The target is the iron-sulfur cluster assembly protein CyaY, from unclassified Burkholderiales.

Target sequence: MSETQFLHRVEETLVRIEAALDEAGVDADCSRSGHVLTIELENGAQIVVNAQAPTRQIWVASRSSGAMHFDADADRWIDRRSGAELFESLSRVVTALRGAETHLLG

Starting nanobody, numbered sequentially along the chain: QVQLVESGGGPVEAGGSLRLSCAASGRTSDIDVTAWFRQAPGKEREFLSVLLPNGVTFSIADSVKGRFTMSRDPAKITVYLQMNGLKPEDTAVYYCAAATDGEYVSFDKSSDWDDWGQGTQVTVSS

Predicted complex (target, then binder):
């Protein structure tokens, strides 16, 4: 995958994450700087989703999860260590930080 | 192995600013993530901020939000903590920590970090 193809796909994914948060009714402030999405939850907890172009990965970081790394796999993003899909992992992280079950649909 | 040395601490008046430095030496190419913690007297170590390999920082303690900013020099061997609007409750020993694989680290669990500096004391007077 070229860097241009990677970044285009990242952009689509970041847009989808913001939409999924809205659709799930999550009260969050989202901000973007290039290919970095910062999600700030109502309680002030933050999740950072960013592109890592040298490795062709999306990284997701929060205070309790550390840095999770996702590789492109067909039309999905998969954490090669856990086998978890990006939106599944985000759902788990948001649920843990909010203390309320949250399902983000990719 | 990585050695970390903090500097830049000292006495400061409330409302003042300090910039802490964390200089890394040894196998610095093995560092994946770097963080700042602090430990106030009688308290547990508190996670403040982490720097990811691409230069993105993740800063989070509610008590310091908007006041503390983590950064690094272009050569990637020194990381900084810029502290503004300092309050007496910011008085603590400030530590930097490093890990070789950020996937194995829960950032707010001090026990998950591989290497630690000796700390630098910050004392904020009212």
């Amino acid at each position: 995958m070229s860097e241009t193809q990677f970044l285009h796909r990242v952009e689509e994914t970041l847009v989808r994450i913001e939409a999924a948060l809205d659709e799930a009714g999550v009260d969050a402030d989202c901000s973007r700087s290039g290919h970095v999405l910062t999600i700030e939850l109502e309680n002030g907890a933050q999740i950072v989703v960013n592109a890592q172009a040298p490795t062709r990965q999306i990284w997701v970081a929060s205070r309790s999860s550390g840095a999770m790394h996702f590789d492109a796999d067909a039309d999905r993003w998969i954490d090669r260590r856990s086998g978890a899909e990006l939106f599944e992992s985000l759902s788990r992280v948001v649920t843990a930080l909010r203390g309320a079950e949250t399902h983000l649909l990719g | 192995q990585v050695q970390l040395v903090e500097s830049g601490g000292g006495p400061v008046e409330a409302g003042g600013s300090l910039r802490l430095s964390c200089a890394a030496s040894g196998r610095t190419s093995d560092i994946d993530v770097t963080a700042w913690f602090r430990q106030a007297p009688g308290k547990e170590r508190e996670f403040l901020s982490v720097l990811l390999p691409n230069g993105v920082t993740f800063s989070i303690a509610d008590s310091v939000k908007g006041r503390f900013t983590m950064s690094r020099d272009p050569a990637k061997i020194t990381v900084y903590l810029q502290m503004n609007g300092l309050k007496p409750e910011d008085t603590a020993v400030y530590y930097c920590a490093a890990a070789t694989d950020g996937e194995y680290v829960s950032f707010d669990k001090s026990s998950d970090w591989d290497d630690w500096g000796q700390g630098t004391q910050v004392t904020v007077s009212s």

All structures and binding outcomes here are computed predictions, and none has been measured in an experiment.

The first design carries F107L in CDR3 and ranks lower than the starting nanobody. Neither has a reliable modelled position on the target, so no contact explains the cost of trading the aromatic ring for leucine.

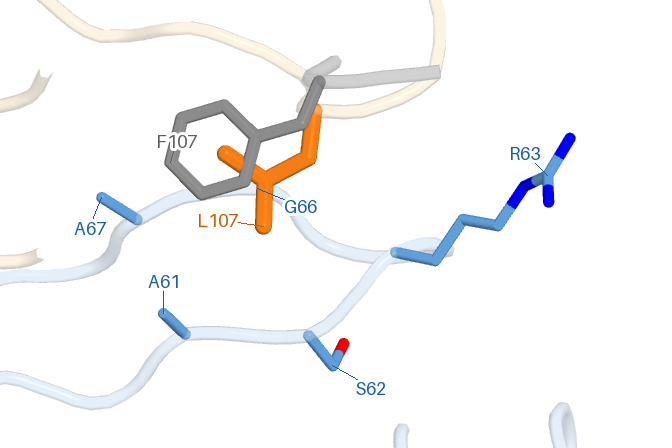
F107L near target R63 and G66, with the old side chain gray, the new one orange and target residues blue, as in all close-ups. Here and below, any dashes link polar atoms that lie close in one sampled model; the text follows the consensus of the predictions, so the two can differ.

E103Y+S106N, both in CDR3, is predicted to be neutral. The binding mode stays uncertain with the added ring and amide, and the starting sequence remains the reference.

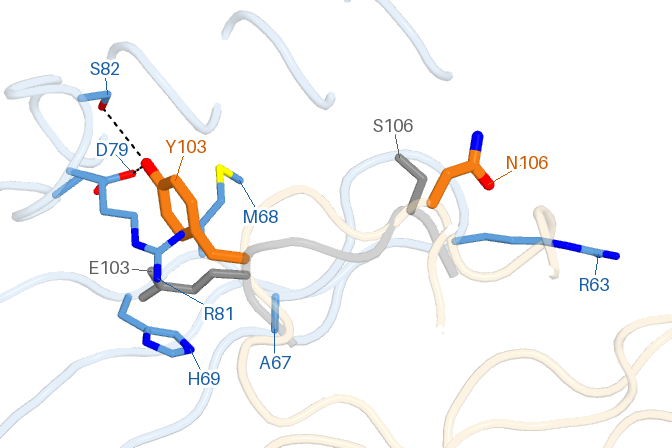
E103Y+S106N with target R63, M68, D79 and R81.

F58Q+D108E is expected to hurt. It makes a CDR2 position polar and lengthens an acidic side chain in CDR3, but without a dependable complex neither change can be assessed.

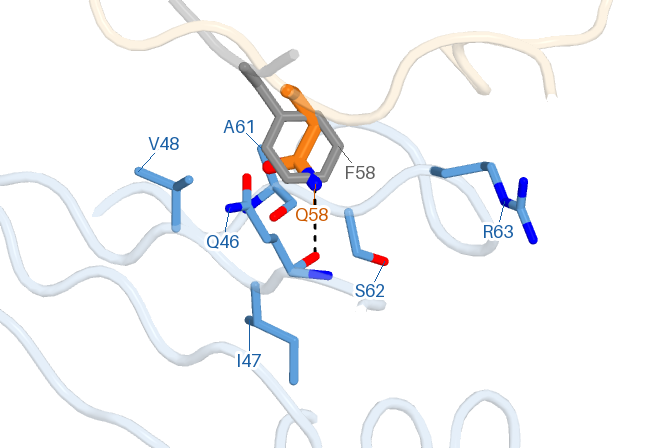
F58Q with target V48, A61 and S62.

With N54Q+E103Y+K109D, predicted affinity rises, and this becomes the best design so far. The nanobody now settles into a defined position. In CDR2, Q54 rests against target Q52. In CDR3, Y103 packs against target M68, D79 and R81 and hydrogen-bonds to that aspartate, while D109 makes no lasting contact.

Tyrosine plausibly suits this patch because its ring can cover methionine and arginine, and its hydroxyl can donate a hydrogen bond where glutamate would bring a like charge. Still, E103Y gave no gain when paired with S106N, and the credit here belongs to the three mutations together.

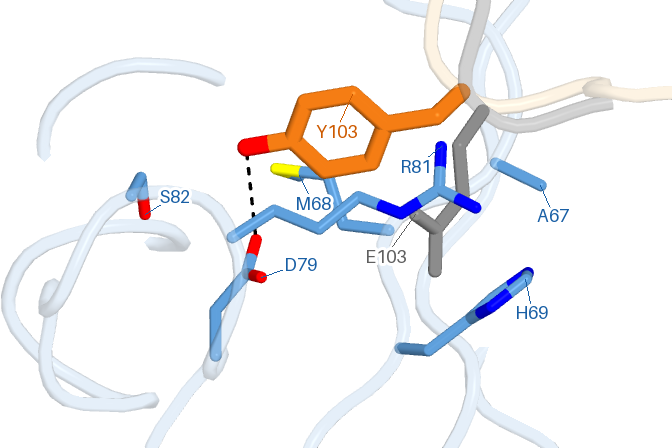
E103Y with target M68, D79 and R81.

Added alone to this new background, S106N is predicted to be deleterious. Binder S106 hydrogen-bonds to the backbone of target S64, and with asparagine the complex is no longer placed reliably. The longer side chain may be unable to reproduce that bond in this arrangement of the loop.

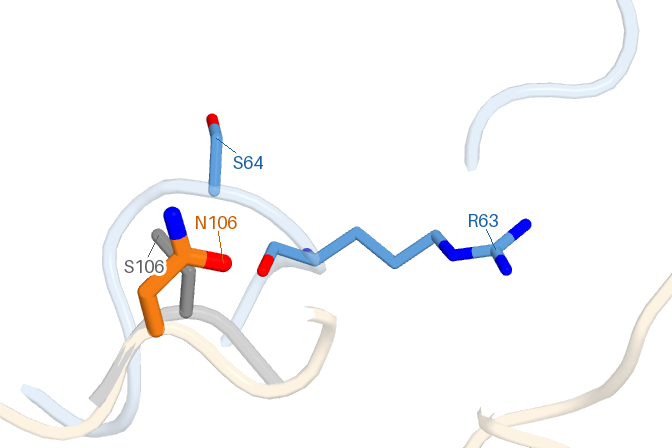
S106N with target R63 and S64.

L52M+V105L ranks lower than the best design so far and leaves the binding mode unresolved. Before the change, L52 in CDR2 sits against target A61, and V105 in CDR3 pairs its backbone with target G66. Flexible methionine may fit the small alanine surface less well, or losing valine's preference for an extended backbone may loosen the pairing.

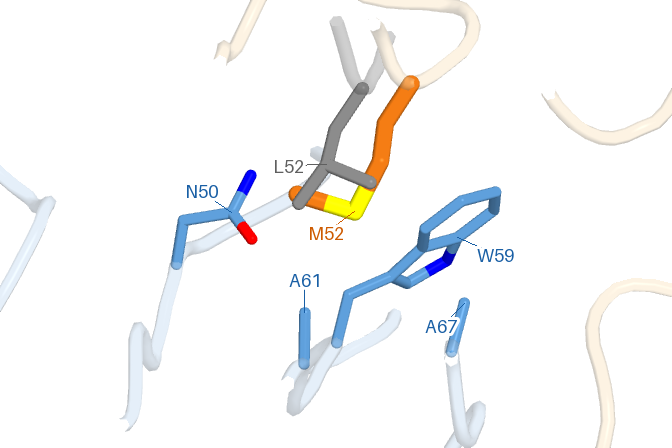
L52M with target N50, W59 and A61.

Predicted affinity falls sharply with Q54H+D101F+S106Y, and no trustworthy complex remains. The mutations replace the binder glutamine touching target Q52, the CDR3 aspartate that forms a salt bridge with target R81, and the serine bonded to target S64. Phenylalanine cannot keep the charge pair, though the other two rings may also contribute to the loss.

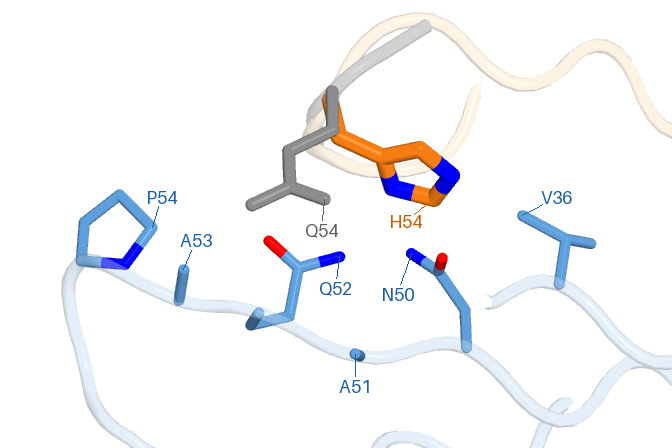
Q54H laid onto the earlier design's pose, with target N50, Q52 and P54.

F58L+A99L+G102A is expected to help and is carried forward. Binder F58 lies on target V48, A61 and S62, whereas L58 lies on target Q46, V48 and S62, so a smaller hydrophobic group still covers these strands. In CDR3, position 99 has no steady contact before or after, and A102 keeps the glycine's backbone hydrogen bond to target A67, perhaps with less flexibility.

Other contacts shift too. Binder Y104 gains a backbone hydrogen bond with target S65 and packs on target M68. Binder D32 loses its packing on target W59, and binder S106 loses its bond to target S64. Which mutation drives the gain is unclear.

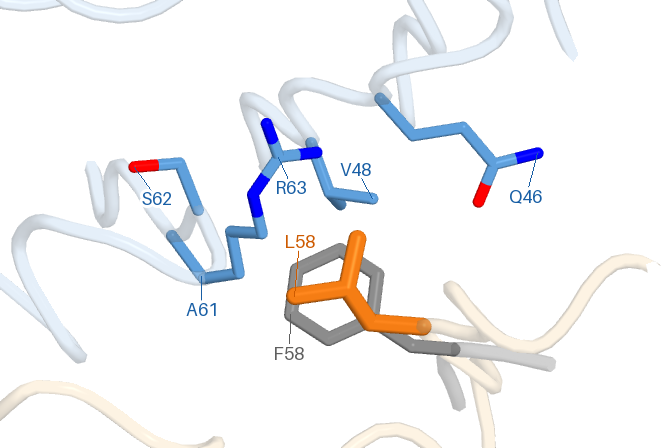
F58L with target Q46, V48, A61 and S62.

L58W+D101E ranks far lower, with no dependable placement of the nanobody. Tryptophan may be too large for the space leucine fills over target Q46, V48 and S62. Glutamate keeps the charge of binder D101, but its extra length could misalign the salt bridge to target R81.

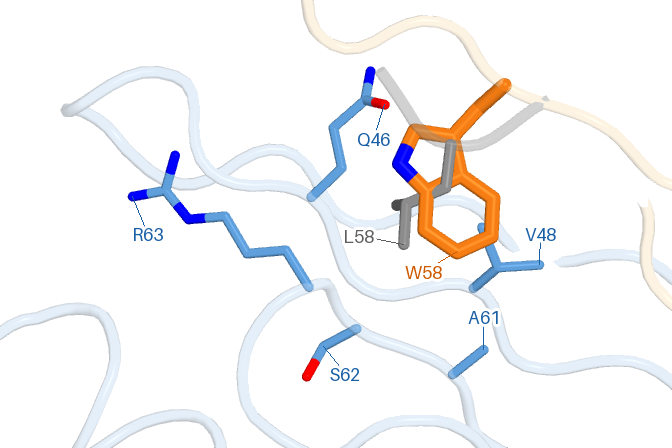
L58W with target Q46, V48 and S62.

L52I+Y103I+F107Q is predicted to be strongly deleterious, and the binding mode becomes uncertain. Binder L52 had covered target V48 and A61, and Y103 had occupied the target patch around D79. Binder F107 had packed against target S62, R63 and G66, with a backbone hydrogen bond to that arginine. Removing both rings probably gives up broad packing surfaces, and isoleucine at 103 has no hydroxyl to offer the aspartate.

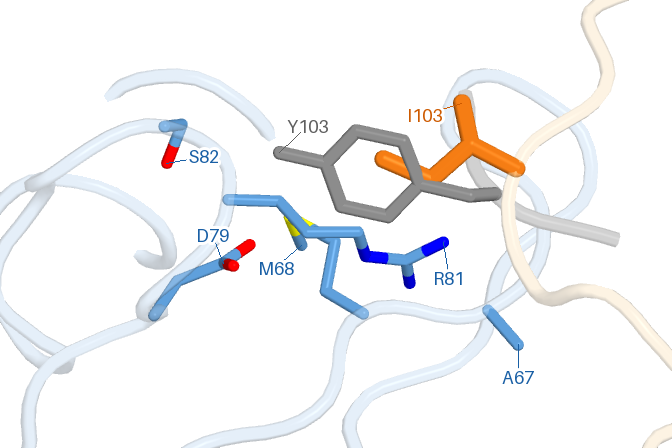
Y103I with target M68, D79 and R81.

For D32G+P53H+D101G, predicted affinity drops steeply and the complex loses definition. D32 in CDR1 only grazes target W59, but P53 in CDR2 packs against it, and binder D101 pairs with target R81. Losing the charge pair and the proline's rigid ring are both plausible causes, and the new glycines may loosen their loops.

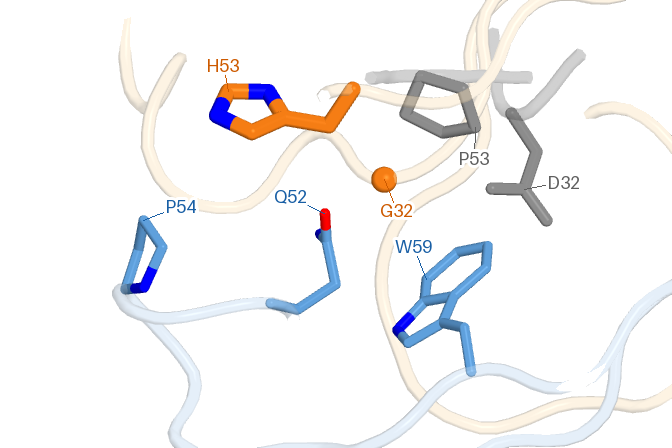
P53H and D32G with target Q52, P54 and W59.

Y104L, in CDR3, ranks higher and becomes the best design so far. Leucine keeps the packing against target M68, although the tyrosine's backbone bond to target S65 is no longer seen. Because this is a single mutation, it suggests that a compact aliphatic side chain suits this spot beside methionine better than a large polar ring.

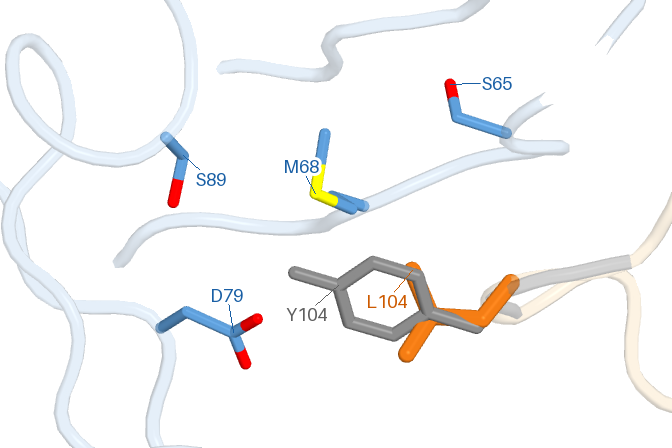
Y104L with target S65 and M68.

T57V+S106N is predicted to be beneficial, and both mutations are kept. Position 57 in CDR2 has no lasting target contact as either residue. Binder S106, which by now only brushes target R63 and S64, gives way to an asparagine that packs on that serine, while binder P53 loses its packing on target Q52.

S106N ranked lower earlier, when it replaced a serine that made a hydrogen bond. With that bond already gone, asparagine may have less to disrupt, although T57V could also account for the gain.

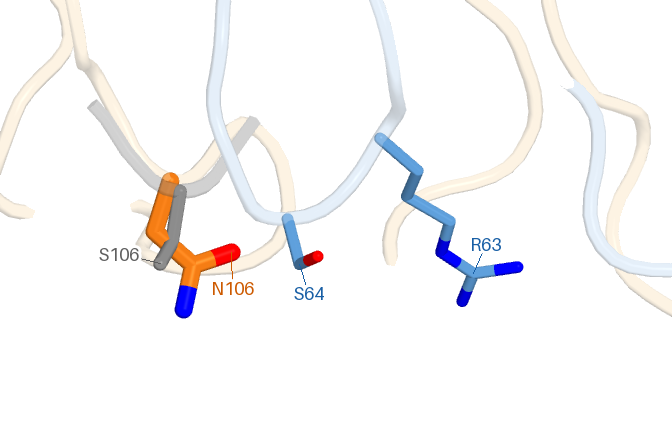
S106N with target R63 and S64.

Y103T+L104Y+F107S is expected to hurt badly, and the nanobody has no reliable position. Beforehand, binder Y103 spans target M68, H69, D79 and R81, while L104 packs on target M68 and pairs its backbone with target A67. Binder F107 covers target S62, R63 and G66. Small polar residues probably cannot replace the two rings, and L104Y undoes a change predicted to help.

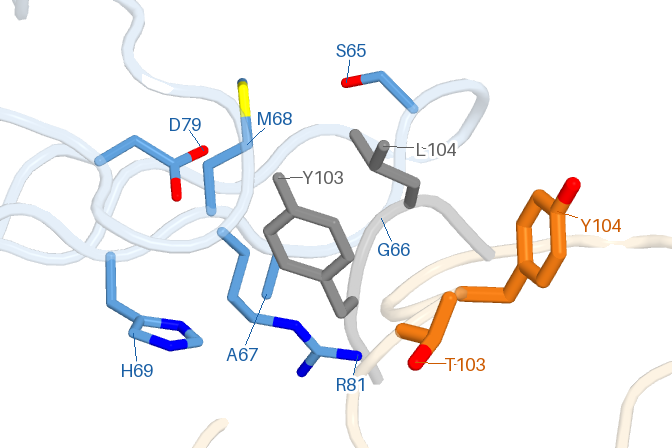
Y103T and L104Y laid onto the earlier design's pose, with target M68, H69, D79 and R81.

S29F leaves predicted affinity about unchanged and is not kept. Neither serine nor phenylalanine at this CDR1 position touches the target steadily, which fits the neutral result.

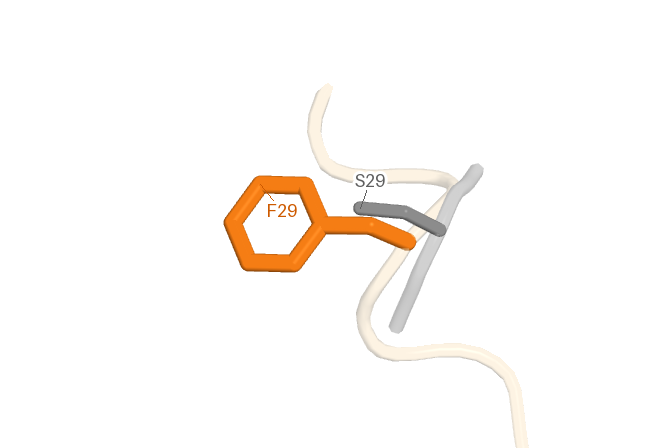
S29F, with no target residue close enough to be drawn.

L52R ranks far below the best design so far, and the binding mode is lost. Binder L52 rests on target V48 and A61, both nonpolar. Arginine brings a long, charged side chain to a surface that likely cannot compensate for burying it. Designs with methionine or isoleucine here also ranked lower, but those carried other mutations.

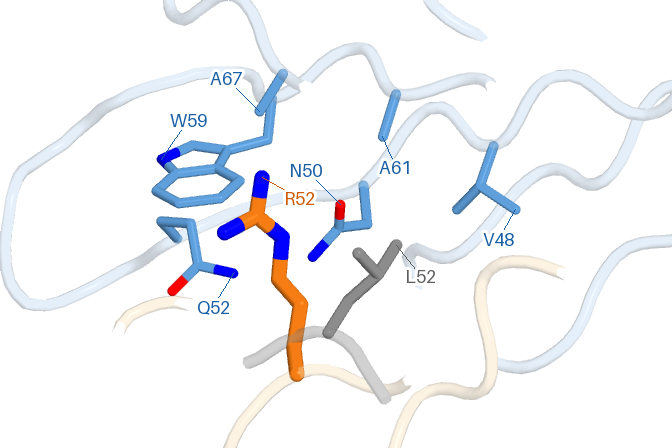
L52R laid onto the earlier design's pose, with target V48, W59 and A61.

D32V+F107A+D108Q is predicted to be highly deleterious and yields no dependable complex. Binder D32 has only marginal contact with target W59, so the CDR3 changes are the likelier cause. Binder F107 and D108 both pack on target R63, and the aspartate also forms a salt bridge with it. Alanine removes the ring, and glutamine removes the charge.

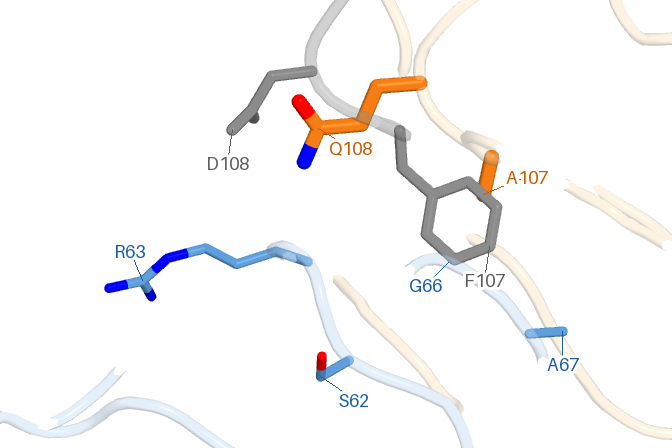
F107A and D108Q with target S62, R63 and G66.

With P53L+L104K+V105K, predicted affinity falls, though the nanobody stays in a defined position. Binder L53 has no steady contact where proline packed on target W59. Binder K104 loses leucine's packing on target M68, and its backbone bond moves from target A67 to S65. Binder K105 keeps the backbone bond to target G66. Backbone pairing thus survives these substitutions, and the lost hydrophobic packing may explain the decline.

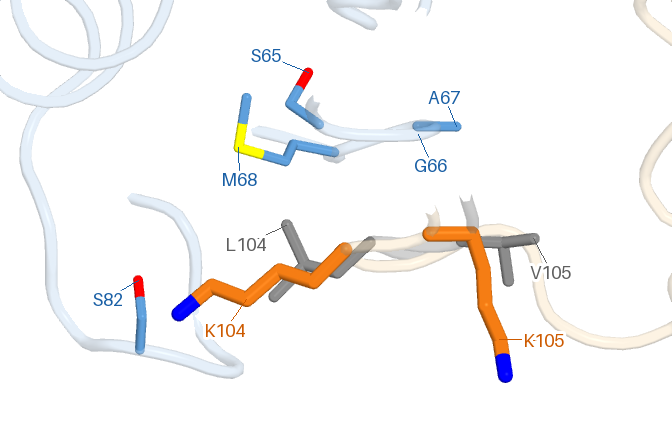
L104K and V105K with target S65, G66, A67 and M68.

S29F+T34M+D112N ranks higher and is kept. None of these positions, 29 and 34 in CDR1 or 112 in CDR3, contacts the target steadily before or after. Elsewhere, binder Q54 gains packing on target P54 and binder V56 on target N50, while binder L52 loses contact with target V48. S29F alone was neutral, so T34M, D112N or the combination may act indirectly on loop shape. The contacts do not settle the cause.

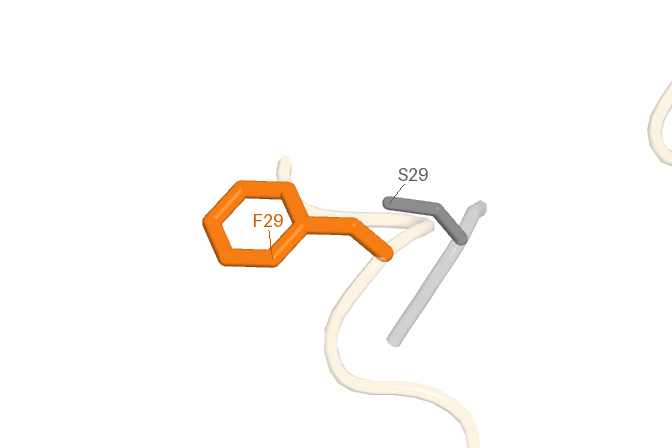
S29F, with no target residue near enough to show.

This design is the best overall. It ranks far above the start and has a confidently predicted interface, carrying S29F+T34M+N54Q+T57V+F58L+A99L+G102A+E103Y+Y104L+S106N+K109D+D112N.

Final sequence: QVQLVESGGGPVEAGGSLRLSCAASGRTFDIDVMAWFRQAPGKEREFLSVLLPQGVVLSIADSVKGRFTMSRDPAKITVYLQMNGLKPEDTAVYYCAALTDAYLVNFDDSSNWDDWGQGTQVTVSS

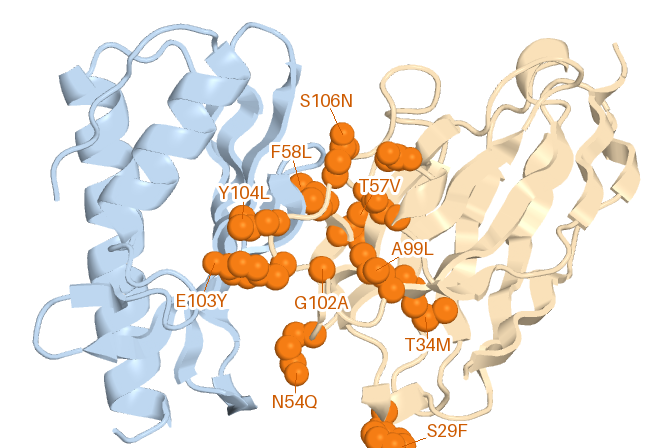
The final complex, with the target pale blue, the binder pale orange and side chains that differ from the start as orange spheres.

On CyaY, the predictions favor a CDR3 that pairs its backbone with target R63, G66 and A67, through binder positions 102, 104, 105 and 107. Around that pairing, they favor aspartates at binder 101 and 108, facing target R81 and R63 respectively. They also favor tyrosine at 103 for target M68, D79 and R81, leucine at 104 for target M68, and phenylalanine at 107 beside target R63. The preference at binder 106 appears to depend on the surrounding sequence.

In CDR2, the predictions favor medium-sized hydrophobic residues, with L52 and L58 over the target strands bearing V48 and A61, and P53 against target W59. Binder Q54 and V56 extend the contact to target N50, Q52 and P54. Framework F47 on target R63 and framework K65 paired with target E40 add to the modelled interface, but neither was varied.

The clearest thing to avoid is arginine at binder 52. Designs that remove the rings at 103 or 107, alter either aspartate, replace P53, or put tryptophan at 58 or lysine at 104 also rank lower, though most of that evidence comes from combined mutations.